# Redesigning a nanobody against a Sporosarcina DUF4351 protein

The target is a DUF4351 domain-containing protein from Sporosarcina.

Target sequence: MTLADQWREEGLQKGIEKGKQIGKEEALAEVAANQLTERFGKLPVDIKDAIMRADSIALGLLLSNIFRYESVEDVWKYIQ

Starting nanobody, numbered sequentially: QVQLVESGGGLVQAGGTLKLSCAASGSTSGIYTMAWYRQAPGKQRELVASINSRDYTYYADSVKGRFTISKDNAENTLYLRMNSLKPEDTAVYYCKAGTAYGNDPVEYWGQGTQVTVSS

Structure prediction before any mutation:
């Protein structure tokens, strides 16, 4: 096993882990957007954009508290 | 536990520039958002700017184009560069870090740094 082979393998593994994290965040964002749309109707553009930009921790908090929202603007408590 | 310490405040002439710093220490790996808030005498604390773990930023309308939020993850430090300062920017500026405990958001706040803008 050459040093170049080791670097190539490390680059592939890092790419797989990044892809898993991106996929997780995209799936959570889609679920959040769908649930908020179901409850409050069409999302304001700034809120939809903020959901798509949020990381998995913010999305988890947002979704875990969704039953407490009085309006779609309550999303900002978890993603700013 | 997260501890936040602000610095860089002071007295500056209108039109001037300041750079605020907020050093974070403790259990910083769980921080998903950091923000600057400000509170002028007799007013409610208001969001100035925030930045999340993906480097997306948000700004209050009153500071857009004049203020820039940034962070240095290696130094666990949050910054606010304030240009074109106005007397109405006079306030105590607070650093906030957002974390999670289970399903609950947990916020940590610094003690604040005074910014005074004279005409």
């Amino acid at each position: 096993m050459t040093l170049a082979d080791q670097w190539r393998e490390e680059g592939l593994q890092k790419g797989i882990e990044k892809g898993k994290q991106i996929g997780k965040e995209e799936a959570l964002a889609e679920v959040a957007a769908n649930q908020l749309t179901e409850r409050f109707g069409k999302l304001p553009v700034d809120i939809k954009d903020a959901i798509m930009r949020a990381d998995s921790i913010a999305l988890g908090l947002l979704l875990s508290n969704i039953f407490r929202y009085e309006s779609v603007e309550d999303v900002w408590k978890y993603i700013q | 536990q997260v501890q936040l310490v602000e610095s860089g405040g002071g007295l500056v002439q209108a039109g001037g520039t300041l750079k605020l710093s907020c050093a974070a220490s403790g259990s910083t790996s769980g921080i998903y958002t950091m923000a600057w808030y400000r509170q002028a005498p007799g007013k409610q604390r208001e969001l100035v700017a925030s930045i999340n773990s993906r480097d997306y930023t948000y700004y209050a309308d009153s500071v857009k184009g004049r203020f820039t939020i940034s962070k240095d993850n290696a130094e666990n430090t949050l910054y606010l560069r304030m240009n074109s300062l106005k007397p109405e920017d006079t306030a105590v500026y607070y650093c906030k870090a957002g974390t999670a405990y289970g399903n609950d958001p947990v916020e940590y706040w610094g003690q604040g740094t005074q910014v005074t803008v004279s005409s």

Every structure and outcome here is a computed prediction, untested by experiment.

## P to A at position 105

On this swap, predicted binding suffers badly. The binder's P105, in CDR3, rests against the target's L61 and Y78, and the alanine version has no reliable placement. Losing the ring may cost this design both hydrophobic contact and loop stiffness.

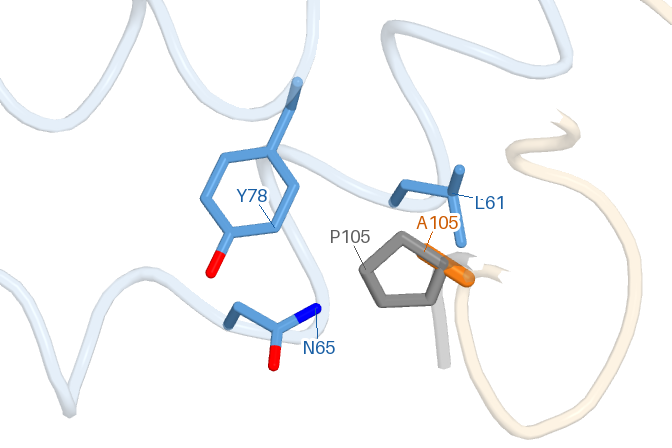
P to A at position 105, overlaid on the earlier pose near L61, N65 and Y78, with the old side chain gray, the new orange and the target blue. The close-ups each come from a single predicted structure, whose polar contacts are dashed; the text goes by what most predictions agree on, which may be fewer bonds.

## N to M at position 103

The predicted effect is that binding gets much weaker. In CDR3, N103 hydrogen-bonds to the target's S64 and, through its backbone, to N65. Methionine lacks the amide that serves S64, which may be why no convincing complex emerges.

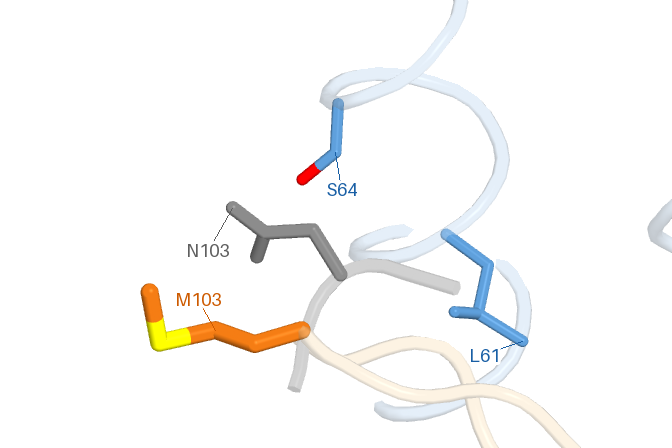
N to M at position 103, overlaid near the target's L61 and S64.

## G to L at position 102

With leucine here, the binder is expected to rank far below the incumbent, still the starting sequence. G102 only grazes the target's L61, so contacts hardly explain why the pose becomes uncertain. Perhaps CDR3 needs glycine's backbone freedom.

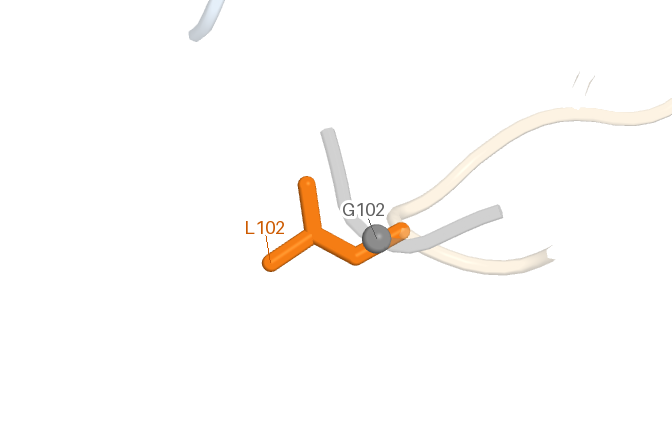
G to L at position 102, overlaid on the earlier pose, with no target residue close enough to draw.

## N to L at position 103

This design versus the incumbent: much weaker, by prediction. Leucine is close to asparagine in size but cannot offer the target's S64 a side-chain hydrogen bond. The pose is again unreliable, suggesting that polarity matters here.

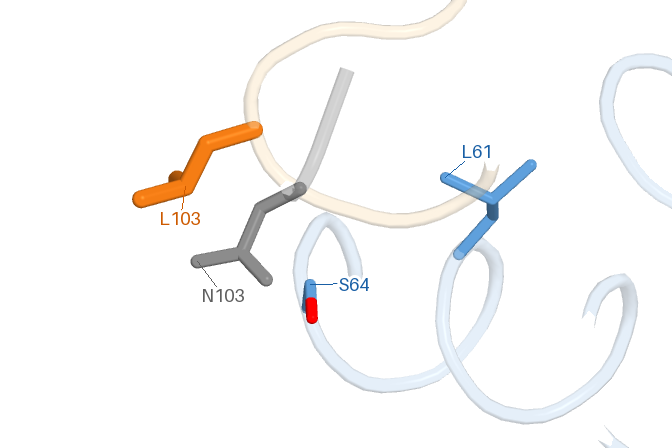
N to L at position 103, overlaid near the target's L61 and S64.

## S to K at position 53, Y to E at 56, D to V at 104

Of the two, the incumbent is by far the better predicted binder. Its CDR2 residues S53 and Y56 respectively hydrogen-bond to the target's D55 and lean on its R53, while D104 brushes L61. The new CDR2 charges look complementary, yet no dependable pose appears, and no single swap can be blamed.

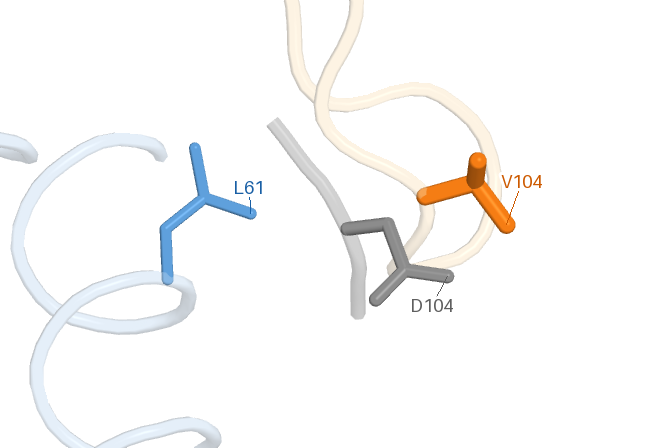
D to V at position 104, overlaid near the target's L61.

## S to A at position 53, Y to F at 58, N to R at 103

With these swaps, modelled binding suffers severely. They remove the hydroxyl that bonds to the target's D55, trim the tyrosine lying against its A50 and Q80, and replace the amide facing S64. Any of these could explain the unsettled pose.

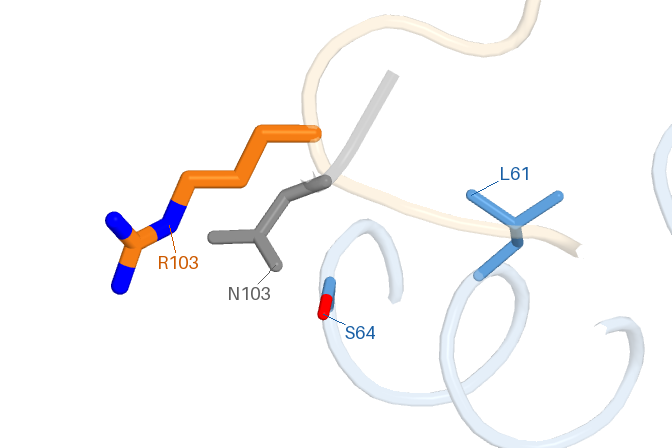
N to R at position 103, overlaid near the target's L61 and S64.

## Y to F at position 32, Y to W at 56

The expected effect is that binding gets far weaker. In CDR1, Y32 covers the target's hydrophobic I57, A58 and L61, while the binder's Y56 meets the target's R53. Both remain aromatic, but the complex becomes uncertain, possibly through the lost hydroxyls or tryptophan's bulk.

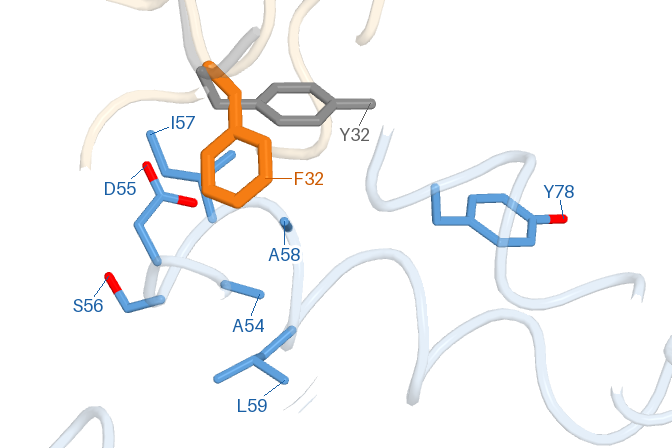
Y to F at position 32, overlaid near target residues including I57, A58 and Y78.

## R to E at position 54

With glutamate, the binder is predicted to rank far below the incumbent. R54, in CDR2, forms a salt bridge with the target's E25 and hydrogen-bonds to the backbone of its M52, R53 and A54. The variant finds no credible pose, plausibly because E25 and D55 repel the new negative charge.

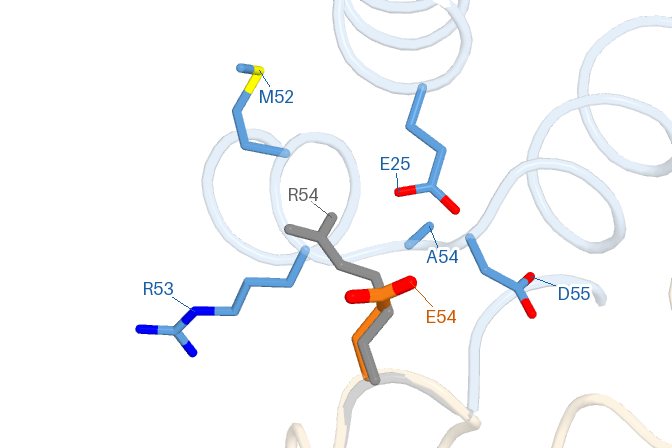
R to E at position 54, overlaid near the target's E25 and M52 through D55.

## G to K at position 98

This design versus the incumbent: predicted stronger. Glycine at this CDR3 position has no lasting contact, whereas lysine hydrogen-bonds to the backbone of the target's K77 and lies along Q80. Its positive charge probably suits the exposed carbonyls at this helix end.

The binder's Y32 also gains contact with the target's D55 and a hydrogen bond to the Y78 backbone, while P105 leaves L61. This design becomes the incumbent.

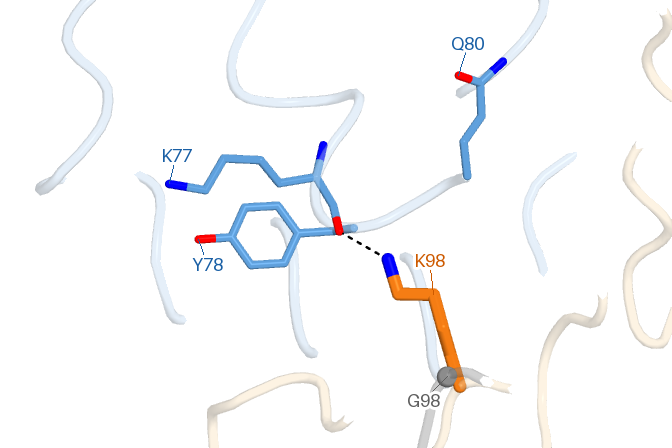
G to K at position 98, beside the target's K77, Y78 and Q80.

## Y to V at position 32

Of the two, the incumbent is predicted to bind far better. Valine, though hydrophobic, is probably too short to span the target's I57, A58 and L61, and it has no hydroxyl for the Y78 backbone. Its complex cannot be placed with confidence.

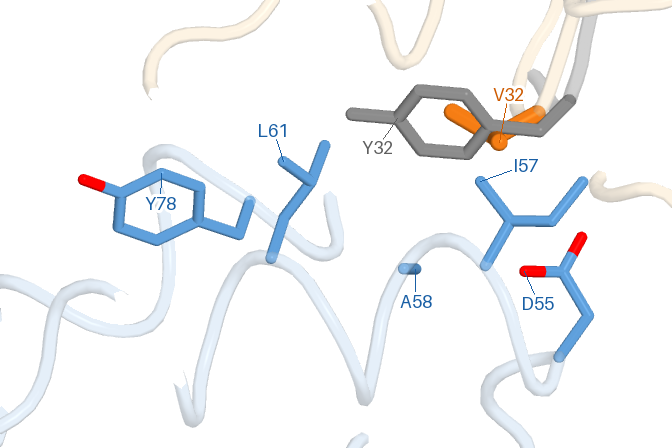
Y to V at position 32, near the target's D55, I57, A58, L61 and Y78.

## T to I at position 33, S to T at 53, Y to S at 56

With these swaps, predicted binding improves. In CDR1, T33 only skims the target's I79, while the greasier isoleucine settles against I79 and Q80. The binder's T53 keeps serine's hydrogen bond to the target's D55 and adds one through its own backbone. The binder's S56 trades tyrosine's contact with the target's R53 for a hydrogen bond to that residue's backbone.

Elsewhere, the binder's Y58 picks up the target's R53 and P105 reaches K77, while Y32 eases off D55 and R54 off both R53 and D55. The swaps cannot be credited separately, and all three enter the new incumbent.

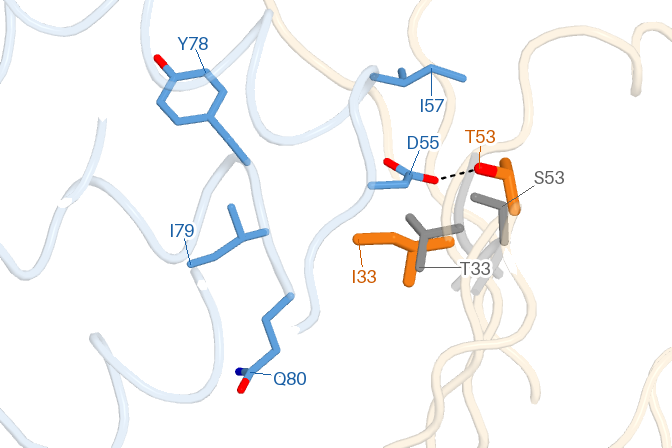
T to I at position 33 and S to T at 53, near the target's D55, I79 and Q80.

## R to A at position 54, Y to W at 58, K to H at 98

The computed effect is that binding gets much weaker, with no trustworthy pose. Alanine forfeits the salt bridge to the target's E25, and tryptophan adds bulk beside its R53. Histidine, shorter and mostly neutral, may miss the K77 and Q80 backbone that lysine bonds to. Each could contribute.

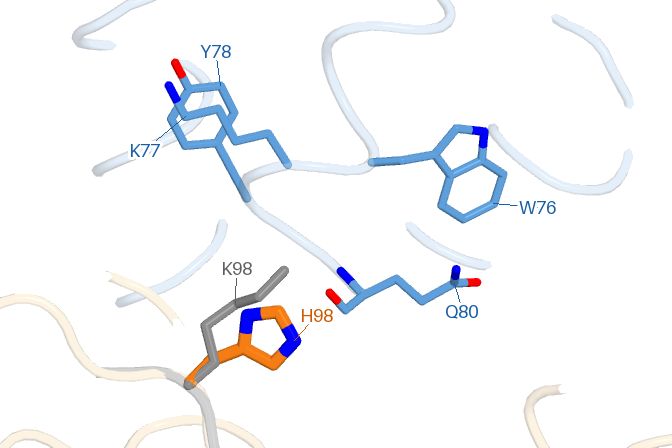
K to H at position 98, overlaid near the target's W76, K77, Y78 and Q80.

## R to Y at position 54, Y to T at 58, N to L at 103

With these swaps, the binder is expected to rank far below the incumbent. Y54 touches the target's E25 and D55 and hydrogen-bonds to the target's S56, but gives up the salt bridge and the M52 backbone bond. T58 scarcely reaches the target's R53, while L103 keeps the backbone bond to N65. The missing charge is a plausible cause, though not isolated.

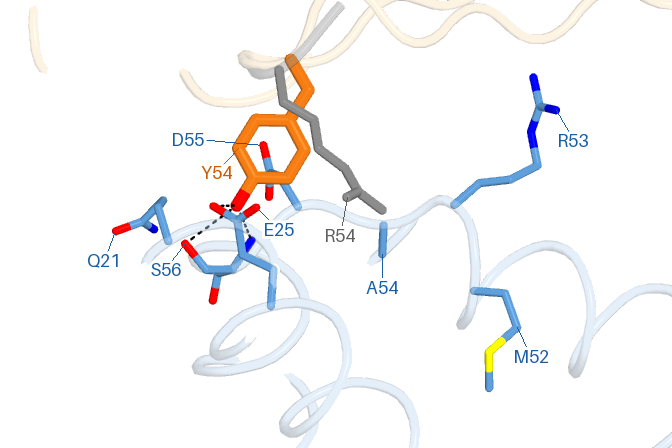
R to Y at position 54, near target residues including E25, D55 and S56.

## S to E at position 56

This design versus the incumbent: weaker in the model. Glutamate might seem a natural partner for the target's R53, yet it hardly contacts it. Serine's hydrogen bond to that residue's backbone disappears, as does the contact between the binder's P105 and the target's K77. A short hydroxyl apparently fits better.

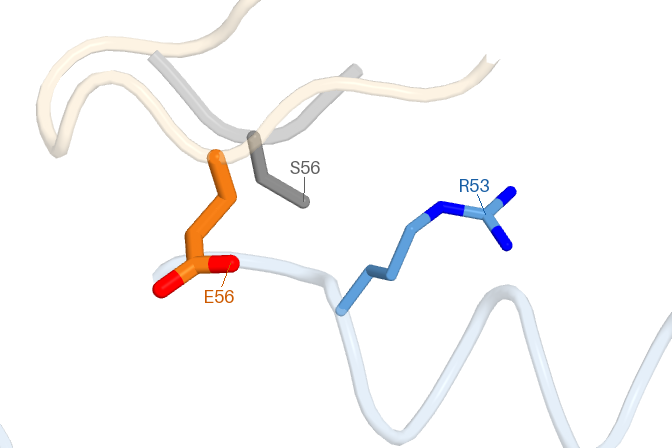
S to E at position 56, beside the target's R53.

## P to G at position 105

Of the two, the incumbent is the better predicted binder. Proline sits against the target's K77 and Y78, whereas glycine only brushes L61 and Y78. The binder's T53 gains contact with the target's D55, but K98 loses its bond to the Q80 backbone, perhaps because CDR3 loosens.

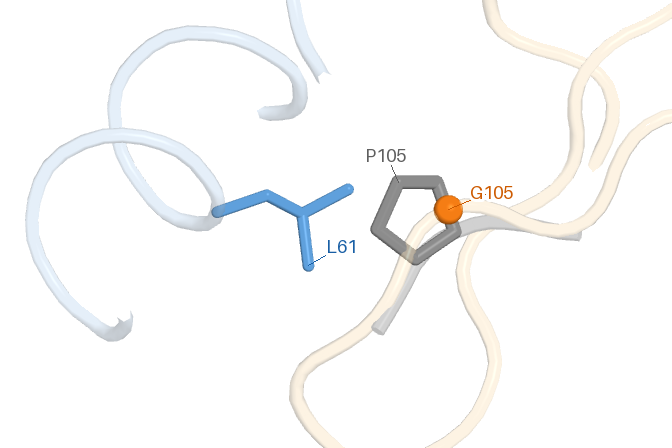
P to G at position 105 near the target's L61, with the old binder laid onto the new pose.

## N to V at position 52, Y to E at 58

With this pair, computed binding suffers heavily and the pose is in doubt. In CDR2, N52 hydrogen-bonds to the backbone of the target's R53 and touches D55, while Y58 lies against R53. Valine lacks the amide and glutamate the ring, so either loss could be responsible.

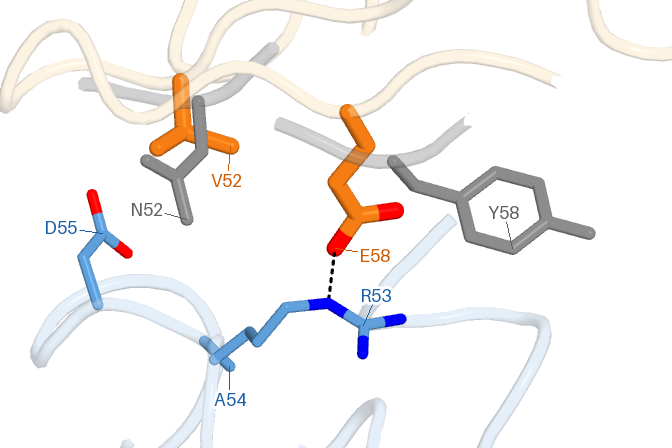
N to V at position 52 and Y to E at 58, near the target's R53, A54 and D55.

## R to P at position 54

The predicted effect is that binding gets far weaker. Proline touches the target's D55 but abandons its E25 and M52, and the binder's N52 loses its bond to the R53 backbone. A new bond from the binder's K98 to the target's W76 backbone apparently cannot compensate. Every replacement tried here removes the positive charge, suggesting that it matters.

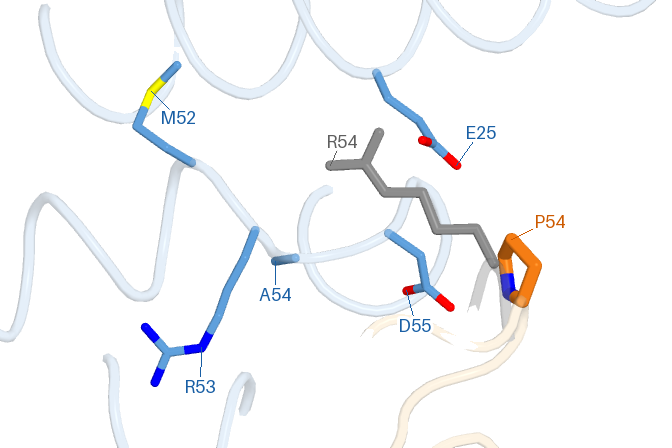
R to P at position 54, near the target's E25 and M52 through D55.

## Y to T at position 101, P to A at 105

With these swaps, the binder is predicted to rank above the incumbent. Neither residue at CDR3 position 101 holds a steady target contact, and A105 keeps the target's Y78 while releasing K77, so contacts do not explain the gain. Alanine alone fared badly in the starting sequence, so its effect seems to depend on T101 or the earlier swaps. Both changes are kept.

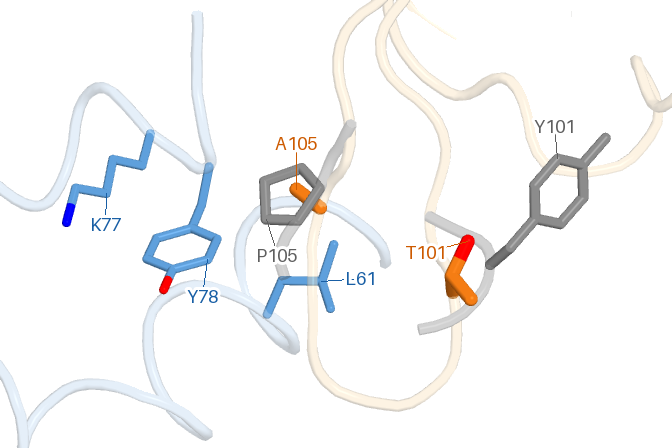
Y to T at position 101 and P to A at 105, near the target's L61, K77 and Y78.

## The resulting design

That last design is the best overall, with a confidently modelled interface and far better predicted binding than the start. It carries I33, T53, S56, K98, T101 and A105.

Final sequence: QVQLVESGGGLVQAGGTLKLSCAASGSTSGIYIMAWYRQAPGKQRELVASINTRDSTYYADSVKGRFTISKDNAENTLYLRMNSLKPEDTAVYYCKAKTATGNDAVEYWGQGTQVTVSS

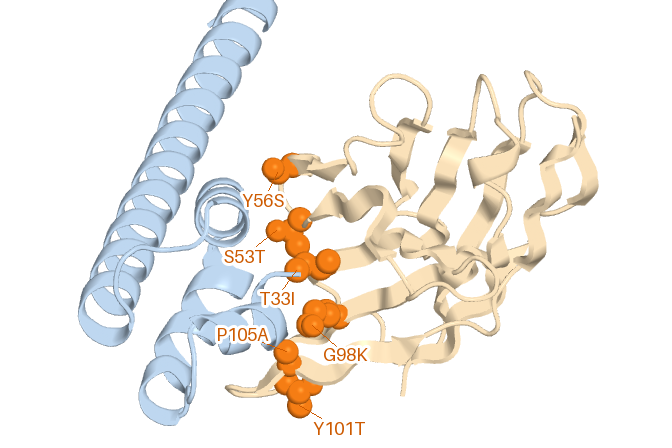
The final complex, with the target pale blue, the binder pale orange and the changed side chains as orange spheres.

## What this target wants

The predictions favor long, positive side chains on either side of the interface: the binder's R54 for the target's E25, and K98 for the backbone of K77 and Q80. Between them, they favor tyrosine at binder position 32, covering the target's I57, A58 and L61 and bonding to the Y78 backbone.

Around the target's R53 and D55, the favored binder has compact hydrogen-bonders in N52, T53 and S56, plus the ring of Y58. Its hydrophobic I33 meets the target's I79 and Q80, and its N103 sits by S64 and N65. Evidence for positions 33, 52, 53 and 58 comes only from combined swaps.

In the binder, the models argue against replacing R54, shrinking Y32, and placing glutamate at 56, leucine at 102 or greasy residues at 103. Position 105 appears to need some side chain against the target's Y78: glycine falls short, and the choice between proline and alanine depends on the surrounding sequence.